# Changing a nanobody against a Bacteroidales fibronectin type-III domain-containing protein

Target sequence: MTVTLISATVCRPPGPPGTPEIVDFGKDWCTIEFTAPDDDGGCAIMRYRISYRYKGGLWNVWTSKAKLFRVRLVGLLEGKNVQFRVSAINAEGEGEPSKPSEMVLLQ

Starting nanobody, numbered sequentially along the chain: DVQLVESGGGLVQAGGSLRLSCAASGFTDDDYASYWGRQAPGKGREWVSGIDGYDGYTAYASSVKGRFTISRDNAKNTLYLQMNNLKPEDTALYYCARPEAISEDIARQYWGQGTQVTVSS

The predicted pose of the binder on its target:
């Protein structure tokens, strides 16, 4: 028989990442950059959640597994204004999201 | 190698219901968000509803909120859209979309071919 012990890591969720910047875009894509939070909550940050919103709409999650600080998102809806926000995830969970980026019009 | 196949569309009278399915294959990461969109004849694509891959958070366009419900079954790798109280304005080609990483720093949104929903008055 096997007994598996799962140890709990004691820390708190991270602080917000830096505000993402849309550094390039086209009619259906954006490249964004962001920075890690100043406060990792006492545990290593494992990944980032990137979310986007079209003007007038609600926030949608693009991914919860981002590991790089520069990401290109392809297949966005043409003719829409879009903005992004990012949150960091450590072993204790997801922290507060960043401030949203400025919007850009995809065309 | 990735594929999305929608099904469940058809002709229905106003006030009726339909359940759409989107079967996914070839995707390696189930944490990406998925969404339903639609395109009426002669119009641009419209985002309808999305569901987060990490915690299952859902969001809806205002035009469908309260009538449509998005869900997924990870064991079957299938996304669903329950559409109730359908209106003629809901007539469109409905498609699902899901991103996949194509490199460390690029994710691409993939779409299926869509399933037609036609709501008669």
């Amino acid at each position: 028989m096997t007994v598996t012990l799962i140890s709990a890591t004691v820390c708190r969720p991270p602080g917000p990442p830096g505000t993402p910047e849309i550094v390039d875009f086209g009619k259906d894509w954006c490249t964004i950059e962001f920075t890690a939070p100043d406060d990792d909550g006492g545990c290593a940050i494992m990944r980032y959640r990137i979310s986007y919103r079209y003007k007038g709409g609600l926030w949608n999650v693009w991914t919860s597994k981002a590991k790089l600080f520069r990401v290109r998102l392809v297949g966005l809806l043409e003719g829409k204004n879009v903005q992004f926000r990012v949150s960091a995830i450590n072993a204790e969970g997801e922290g507060e999201p960043s401030k949203p980026s400025e919007m850009v019009l995809l065309q | 190698d990735v594929q999305l196949v929608e099904s469940g569309g058809g002709l229905v009278q106003a006030g009726g219901s339909l359940r759409l399915s989107c079967a996914a294959s070839g995707f390696t990461d189930d944490d990406y968000a998925s969404y339903w969109g639609r395109q009426a004849p002669g119009k641009g694509r419209e985002w309808v509803s999305g569901i987060d891959g990490y915690d299952g958070y859902t969001a809806y366009a205002s035009s469908v909120k309260g009538r449509f419900t998005i869900s997924r079954d990870n064991a079957k790798n299938t996304l669903y859209l329950q559409m109730n109280n359908l209106k003629p304005e809901d007539t469109a080609l409905y498609y699902c979309a899901r991103p996949e990483a194509i490199s460390e720093d690029i994710a691409r949104q993939y779409w299926g071919q869509g399933t037609q929903v036609t709501v008669s008055s």

Nothing here is measured in a laboratory: every structure and every outcome is a computed prediction.

## Step 1: D29→Y + E104→Y

In the binder, D29 of CDR1 forms a salt bridge with target K65, and E104 of CDR3 rests against target L68. In silico, two tyrosines here should lower affinity, so the starting design remains the incumbent. The variant cannot be placed reliably; losing the charge that pairs with the lysine may contribute.

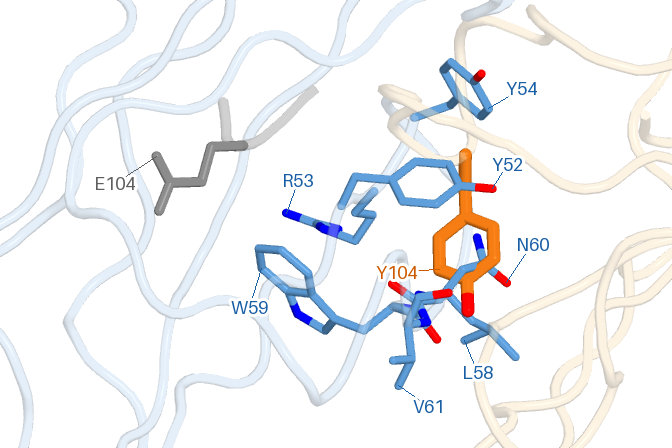
E104→Y overlaid on the earlier pose near target Y54, W59 and N60, with the old side chain gray, the new one orange and target residues blue. Each close-up shows one of several predicted models, with close polar atoms joined by dashes; the text counts only contacts that most of the models share.

## Step 2: D29→F + D105→G

D29 pairs with target K65, while D105 touches target L68 and shares a backbone hydrogen bond with target R72. Predicted binding deteriorates versus the incumbent. No dependable pose emerges, but phenylalanine cannot form the salt bridge, and glycine may loosen CDR3.

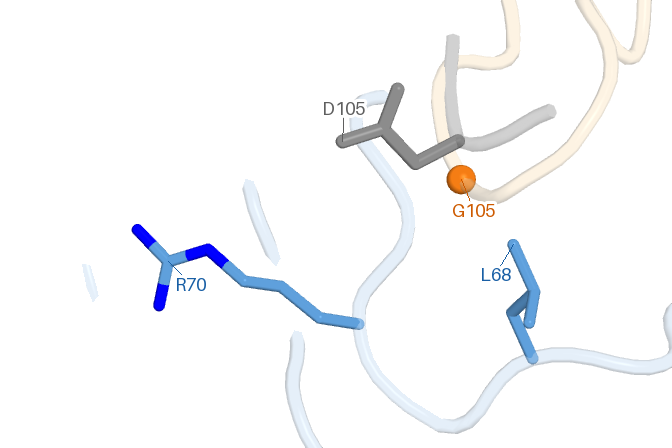
D105→G beside target L68 and R70.

## Step 3: D52→N + A107→F + R108→W

D52 of CDR2 forms a salt bridge with target R49. In CDR3, A107 lies against target W62 and R108 against target V74. The computed binding call is a loss. The pose is uncertain, leaving lost charge and aromatic crowding as possible causes.

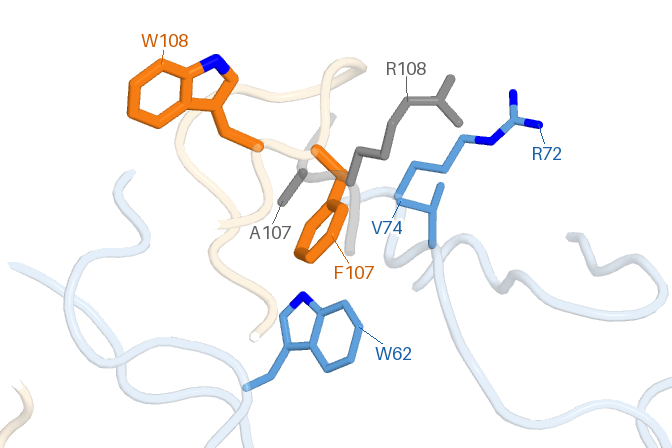
A107→F and R108→W beside target W62, R72 and V74.

## Step 4: D31→Y + D52→L + A59→M

D31 touches target K65, D52 meets target R49 and V61, and A59 touches target L58. The combination is predicted to be binding-neutral, and the incumbent stays. M59 keeps its partner, while Y31 and L52 only graze the target. The binder shifts, bringing Y35 against target N60 and A101 against target K65, which may offset the lost salt bridge.

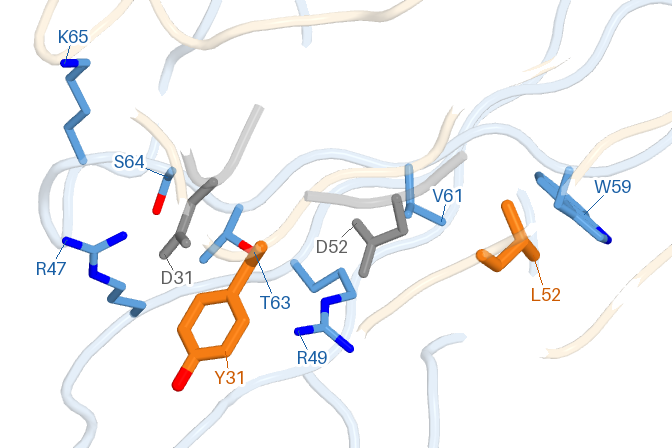
D31→Y and D52→L near target R47, R49, V61 and K65.

## Step 5: D29→F + I102→L

D29 pairs with target K65, whereas I102 of CDR3 has no lasting contact. The model expects binding to fall. It finds no reliable pose, but a third setback with an aromatic at position 29 suggests that aspartate suits this site better.

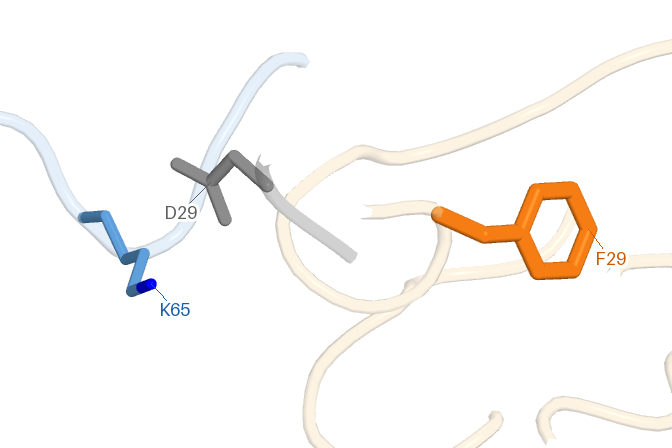
D29→F overlaid on the earlier pose beside target K65.

## Step 6: A33→E + P99→M + I106→P

A33 contacts target V61, P99 contacts target W62, and I106 brushes target R72 and V74. In silico, these changes should lower affinity. The geometry is unresolved. A charge beside valine may be costly, and proline may distort the backbone pairing on either side of position 106.

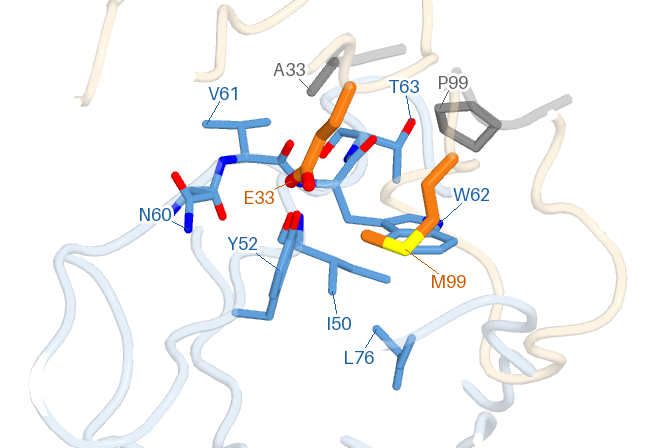
A33→E and P99→M overlaid on the earlier pose near target V61 and W62.

## Step 7: D105→M + A107→V

D105 touches target L68 and A107 touches target W62; between them, their backbones bond to target R72 and V74. Predicted binding improves, and this variant becomes the incumbent. The backbone bonds persist, although several contacts disappear, including that of position 105 with target L68. Valine favors an extended backbone and offers the tryptophan more nonpolar surface, which may explain the gain.

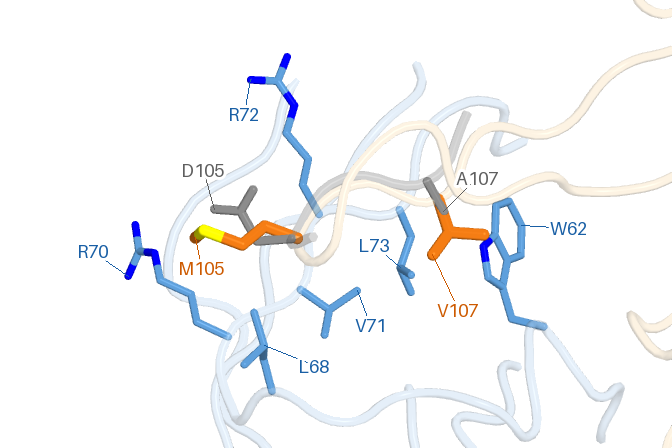
A107→V and D105→M near target W62, L68 and R72.

## Step 8: D52→Y + Y54→N + R108→V

D52 pairs with target R49, binder Y54 lies against target R47 and S64, and R108 touches target V74. The computed binding call is a loss. With no trustworthy pose, one plausible reason is that CDR2 gives up both a salt bridge and its existing aromatic contact.

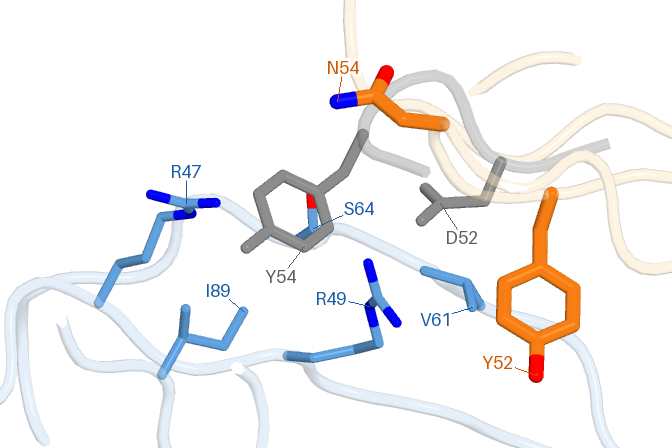
D52→Y and Y54→N near target R47, R49 and S64.

## Step 9: A33→L + Y54→L

A33 sits against target V61, and binder Y54 against target R47 and S64. The pair is a large predicted loss for binding. The complex is poorly defined. Leucine may crowd position 33, or substitute badly for a flat ring beside arginine.

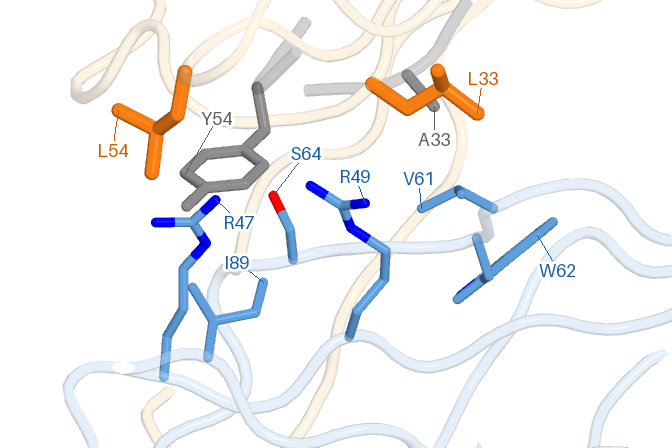
A33→L and Y54→L near target R47, V61 and S64.

## Step 10: I106→E + V107→A

I106 only grazes target R72 and V74, while V107 presses on target W62. The model expects binding to fall. E106 now contacts both neighbors more fully, and A107 keeps the backbone bonds, so the contacts do not explain the decline. Read alongside step 7, it suggests that valine at 107 is useful.

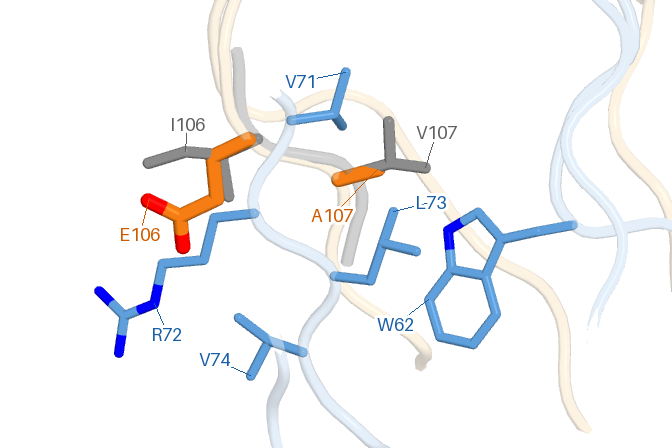
V107→A and I106→E beside target W62, R72 and V74.

## Step 11: D31→Y + Q109→M

In the incumbent, D31 forms a salt bridge with target K65. Q109 touches target W62 and G75 and bonds to the backbone of target V74. In silico, the changes should lower affinity. M109 preserves those contacts, but Y31 merely skims target R47 and S64, making the lost charge pair a likely cause.

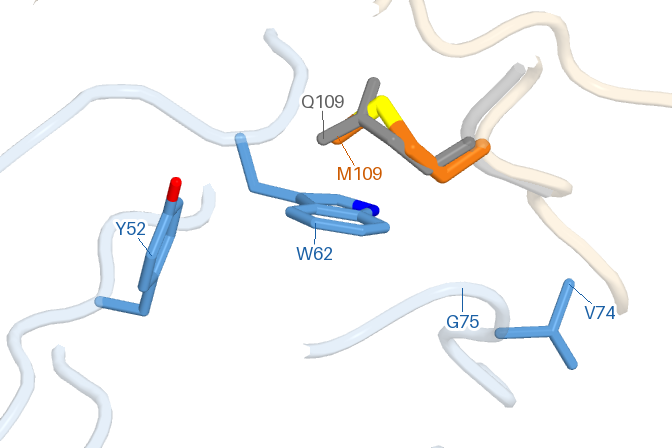
Q109→M beside target W62, V74 and G75.

## Step 12: D52→F + I106→Y

D52 meets target R49 and V61, and I106 lightly touches target R72 and V74. Predicted binding deteriorates sharply versus the incumbent. No convincing pose forms; the salt bridge is necessarily gone, and either ring may be hard to accommodate.

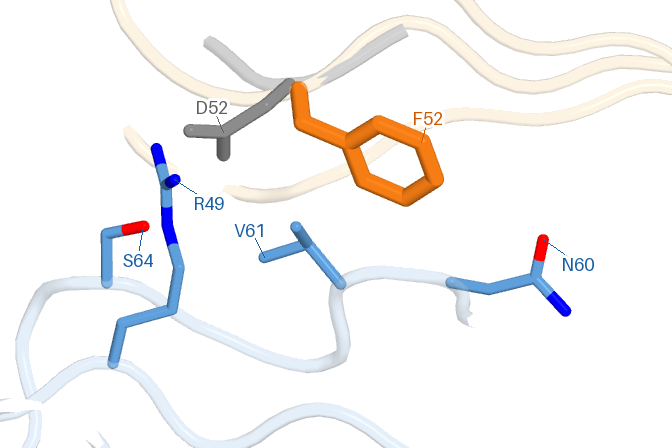
D52→F overlaid on the earlier pose near target R49 and V61.

## Step 13: D52→N + I106→E + V107→A

D52 pairs with target R49, I106 brushes target R72 and V74, and V107 contacts target W62. The computed binding call is a loss. Unlike the variant in step 10, which differs only in keeping D52, this one cannot be placed reliably. The aspartate's charge may therefore help anchor the binder.

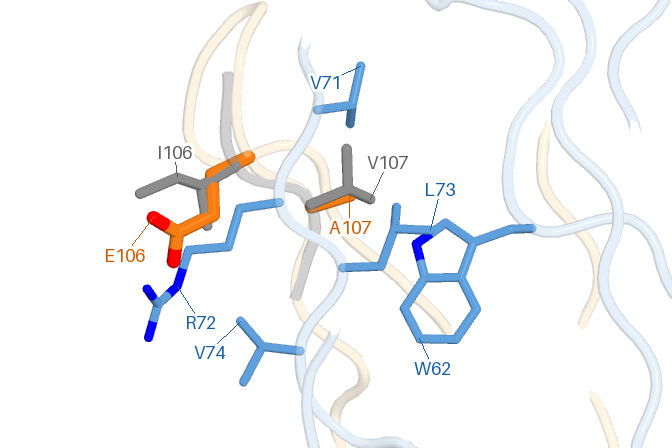
V107→A and I106→E near target W62, L73 and V74.

## Step 14: E100→Q + M105→D + Q109→I

E100 has no stable contact, M105 bonds to the backbone of target R72, and Q109 touches target W62 and G75. The combination is a predicted gain for binding and becomes the incumbent. I109 nestles against target Y52, L73 and G75, the backbone bonds survive, and Q100 still lacks a partner. Isoleucine's nonpolar fit is a plausible reason, though it is not tested alone.

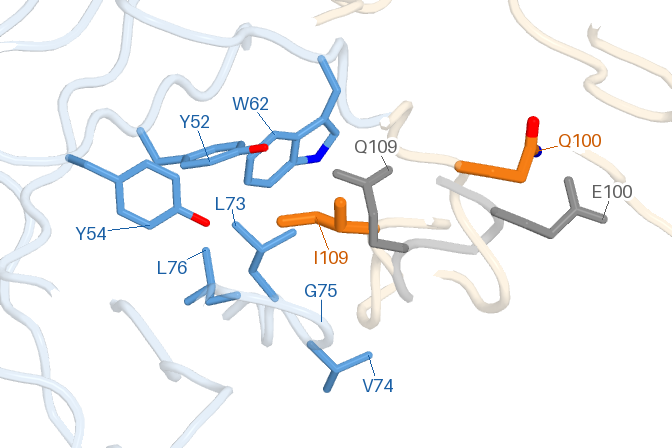
Q109→I and E100→Q with target Y52, L73 and G75.

## Step 15: Y32→N + E104→D

Y32 of CDR1 now rests on target W62, while E104 grazes target L68. The model expects binding to fall. N32 makes no lasting contact, and D104 only brushes target A66 and L68. Lost ring packing might contribute, but so might asparagine's polarity or the shorter acid.

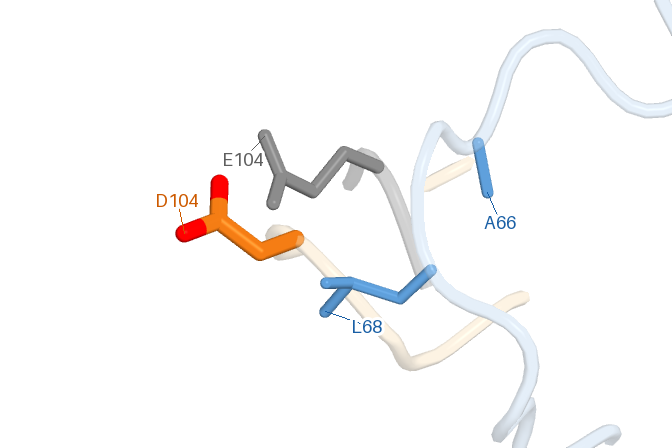
E104→D beside target A66 and L68.

## Step 16: Y32→M + D105→Y + R108→L

Y32 contacts target W62, D105 bonds to the backbone of target R72, and R108 touches target V74. In silico, these changes should not alter affinity, so the incumbent stays. Y105 and L108 keep their predecessors' contacts, while M32 loses its partner. The ring at 32 thus seems dispensable here, perhaps because D30 gains a salt bridge with target K65.

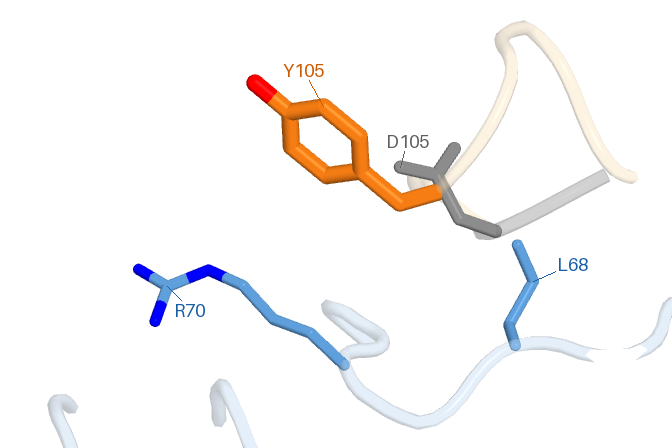
D105→Y beside target L68 and R70.

## Step 17: Y35→S + R108→F

Y35 of CDR1 lies against target N60, and R108 against target V74. Predicted binding deteriorates versus the incumbent. F108 maintains its contact, but S35 scarcely reaches the asparagine, suggesting that a small side chain leaves a gap.

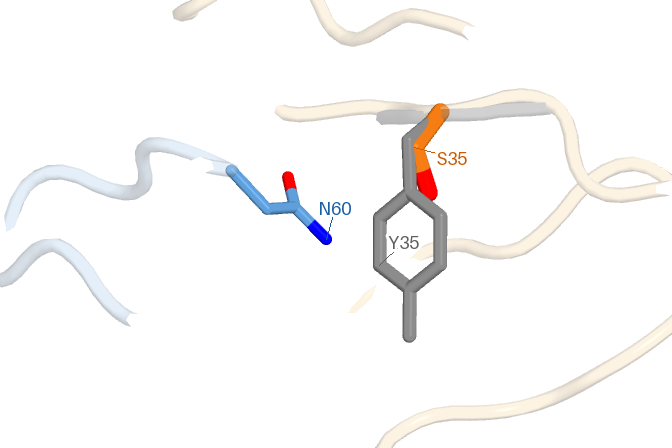
Y35→S beside target N60, with the old binder overlaid on the new pose.

## Step 18: Y35→W + G50→I

Y35 touches target N60, and G50 of CDR2 has no consistent contact. The computed binding call is a large gain, making this the incumbent. W35 spreads across target Y52, N60, V61 and W62, with hydrogen bonds to target N60 and the backbone of target V61. I50 also meets target N60 and V61. Together, the larger side chains probably fill unused space over this strand.

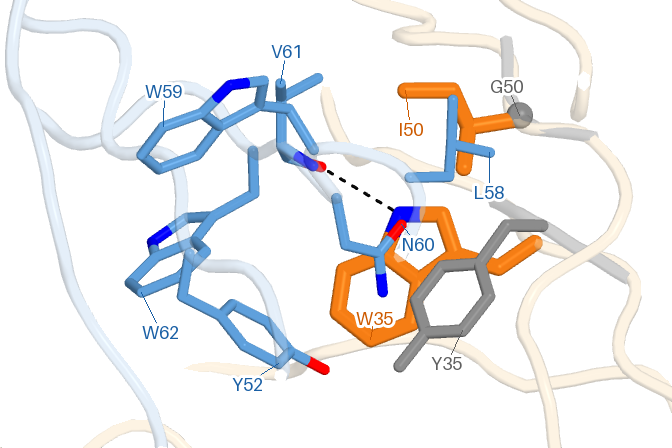
Y35→W and G50→I near target Y52, N60, V61 and W62, with the old binder overlaid on the new pose.

## Step 19: W35→Y + D105→E

W35 covers target Y52 and N60 through W62, while D105 bonds to the backbone of target R72. The pair is a predicted loss for binding. Y35 retains only the contact with target N60 and the bond to target V61. E105 adds a salt bridge with target R70, which apparently cannot make up for the smaller ring.

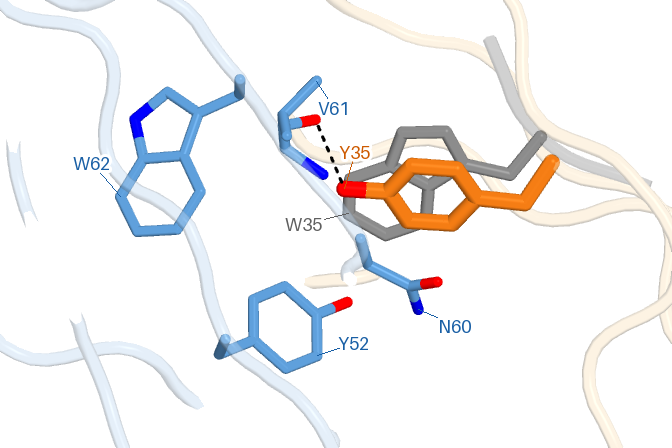
W35→Y beside target Y52, N60, V61 and W62.

## The resulting design

The best design comes from step 18 and carries Y35→W + G50→I + E100→Q + A107→V + Q109→I. It is predicted to bind far better than the start, with a confidently modelled interface.

Final sequence: DVQLVESGGGLVQAGGSLRLSCAASGFTDDDYASWWGRQAPGKGREWVSIIDGYDGYTAYASSVKGRFTISRDNAKNTLYLQMNNLKPEDTALYYCARPQAISEDIVRIYWGQGTQVTVSS

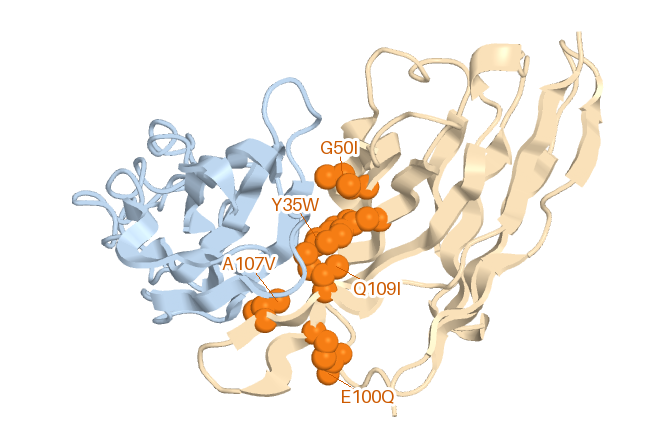
The final complex, with the target pale blue, the binder pale orange and side chains that differ from the start as orange spheres.

## What this target wants from a binder

The predictions favor broad coverage of the target strand from N60 to W62, with tryptophan at binder position 35 and isoleucine at 50. They also favor a CDR3 whose backbone pairs with target R72 and V74, placing the branched, nonpolar V107 and I109 against target L73 and its neighbors. Binder positions 105 and 108 keep their main contacts with varied side chains.

In CDR2, the favored arrangement sets acidic D52 and D55 against target R49, and aromatic binder Y54 against target R47. Replacing D52 accompanies a predicted loss except in the shifted pose of step 4.

The predictions argue against shrinking binder positions 35 or 107, enlarging 33, removing the ring at 54, or placing aromatics at 29. Replacements of I106 also appear only in poorer variants. Because every step combines changes, these preferences for individual positions remain inferences.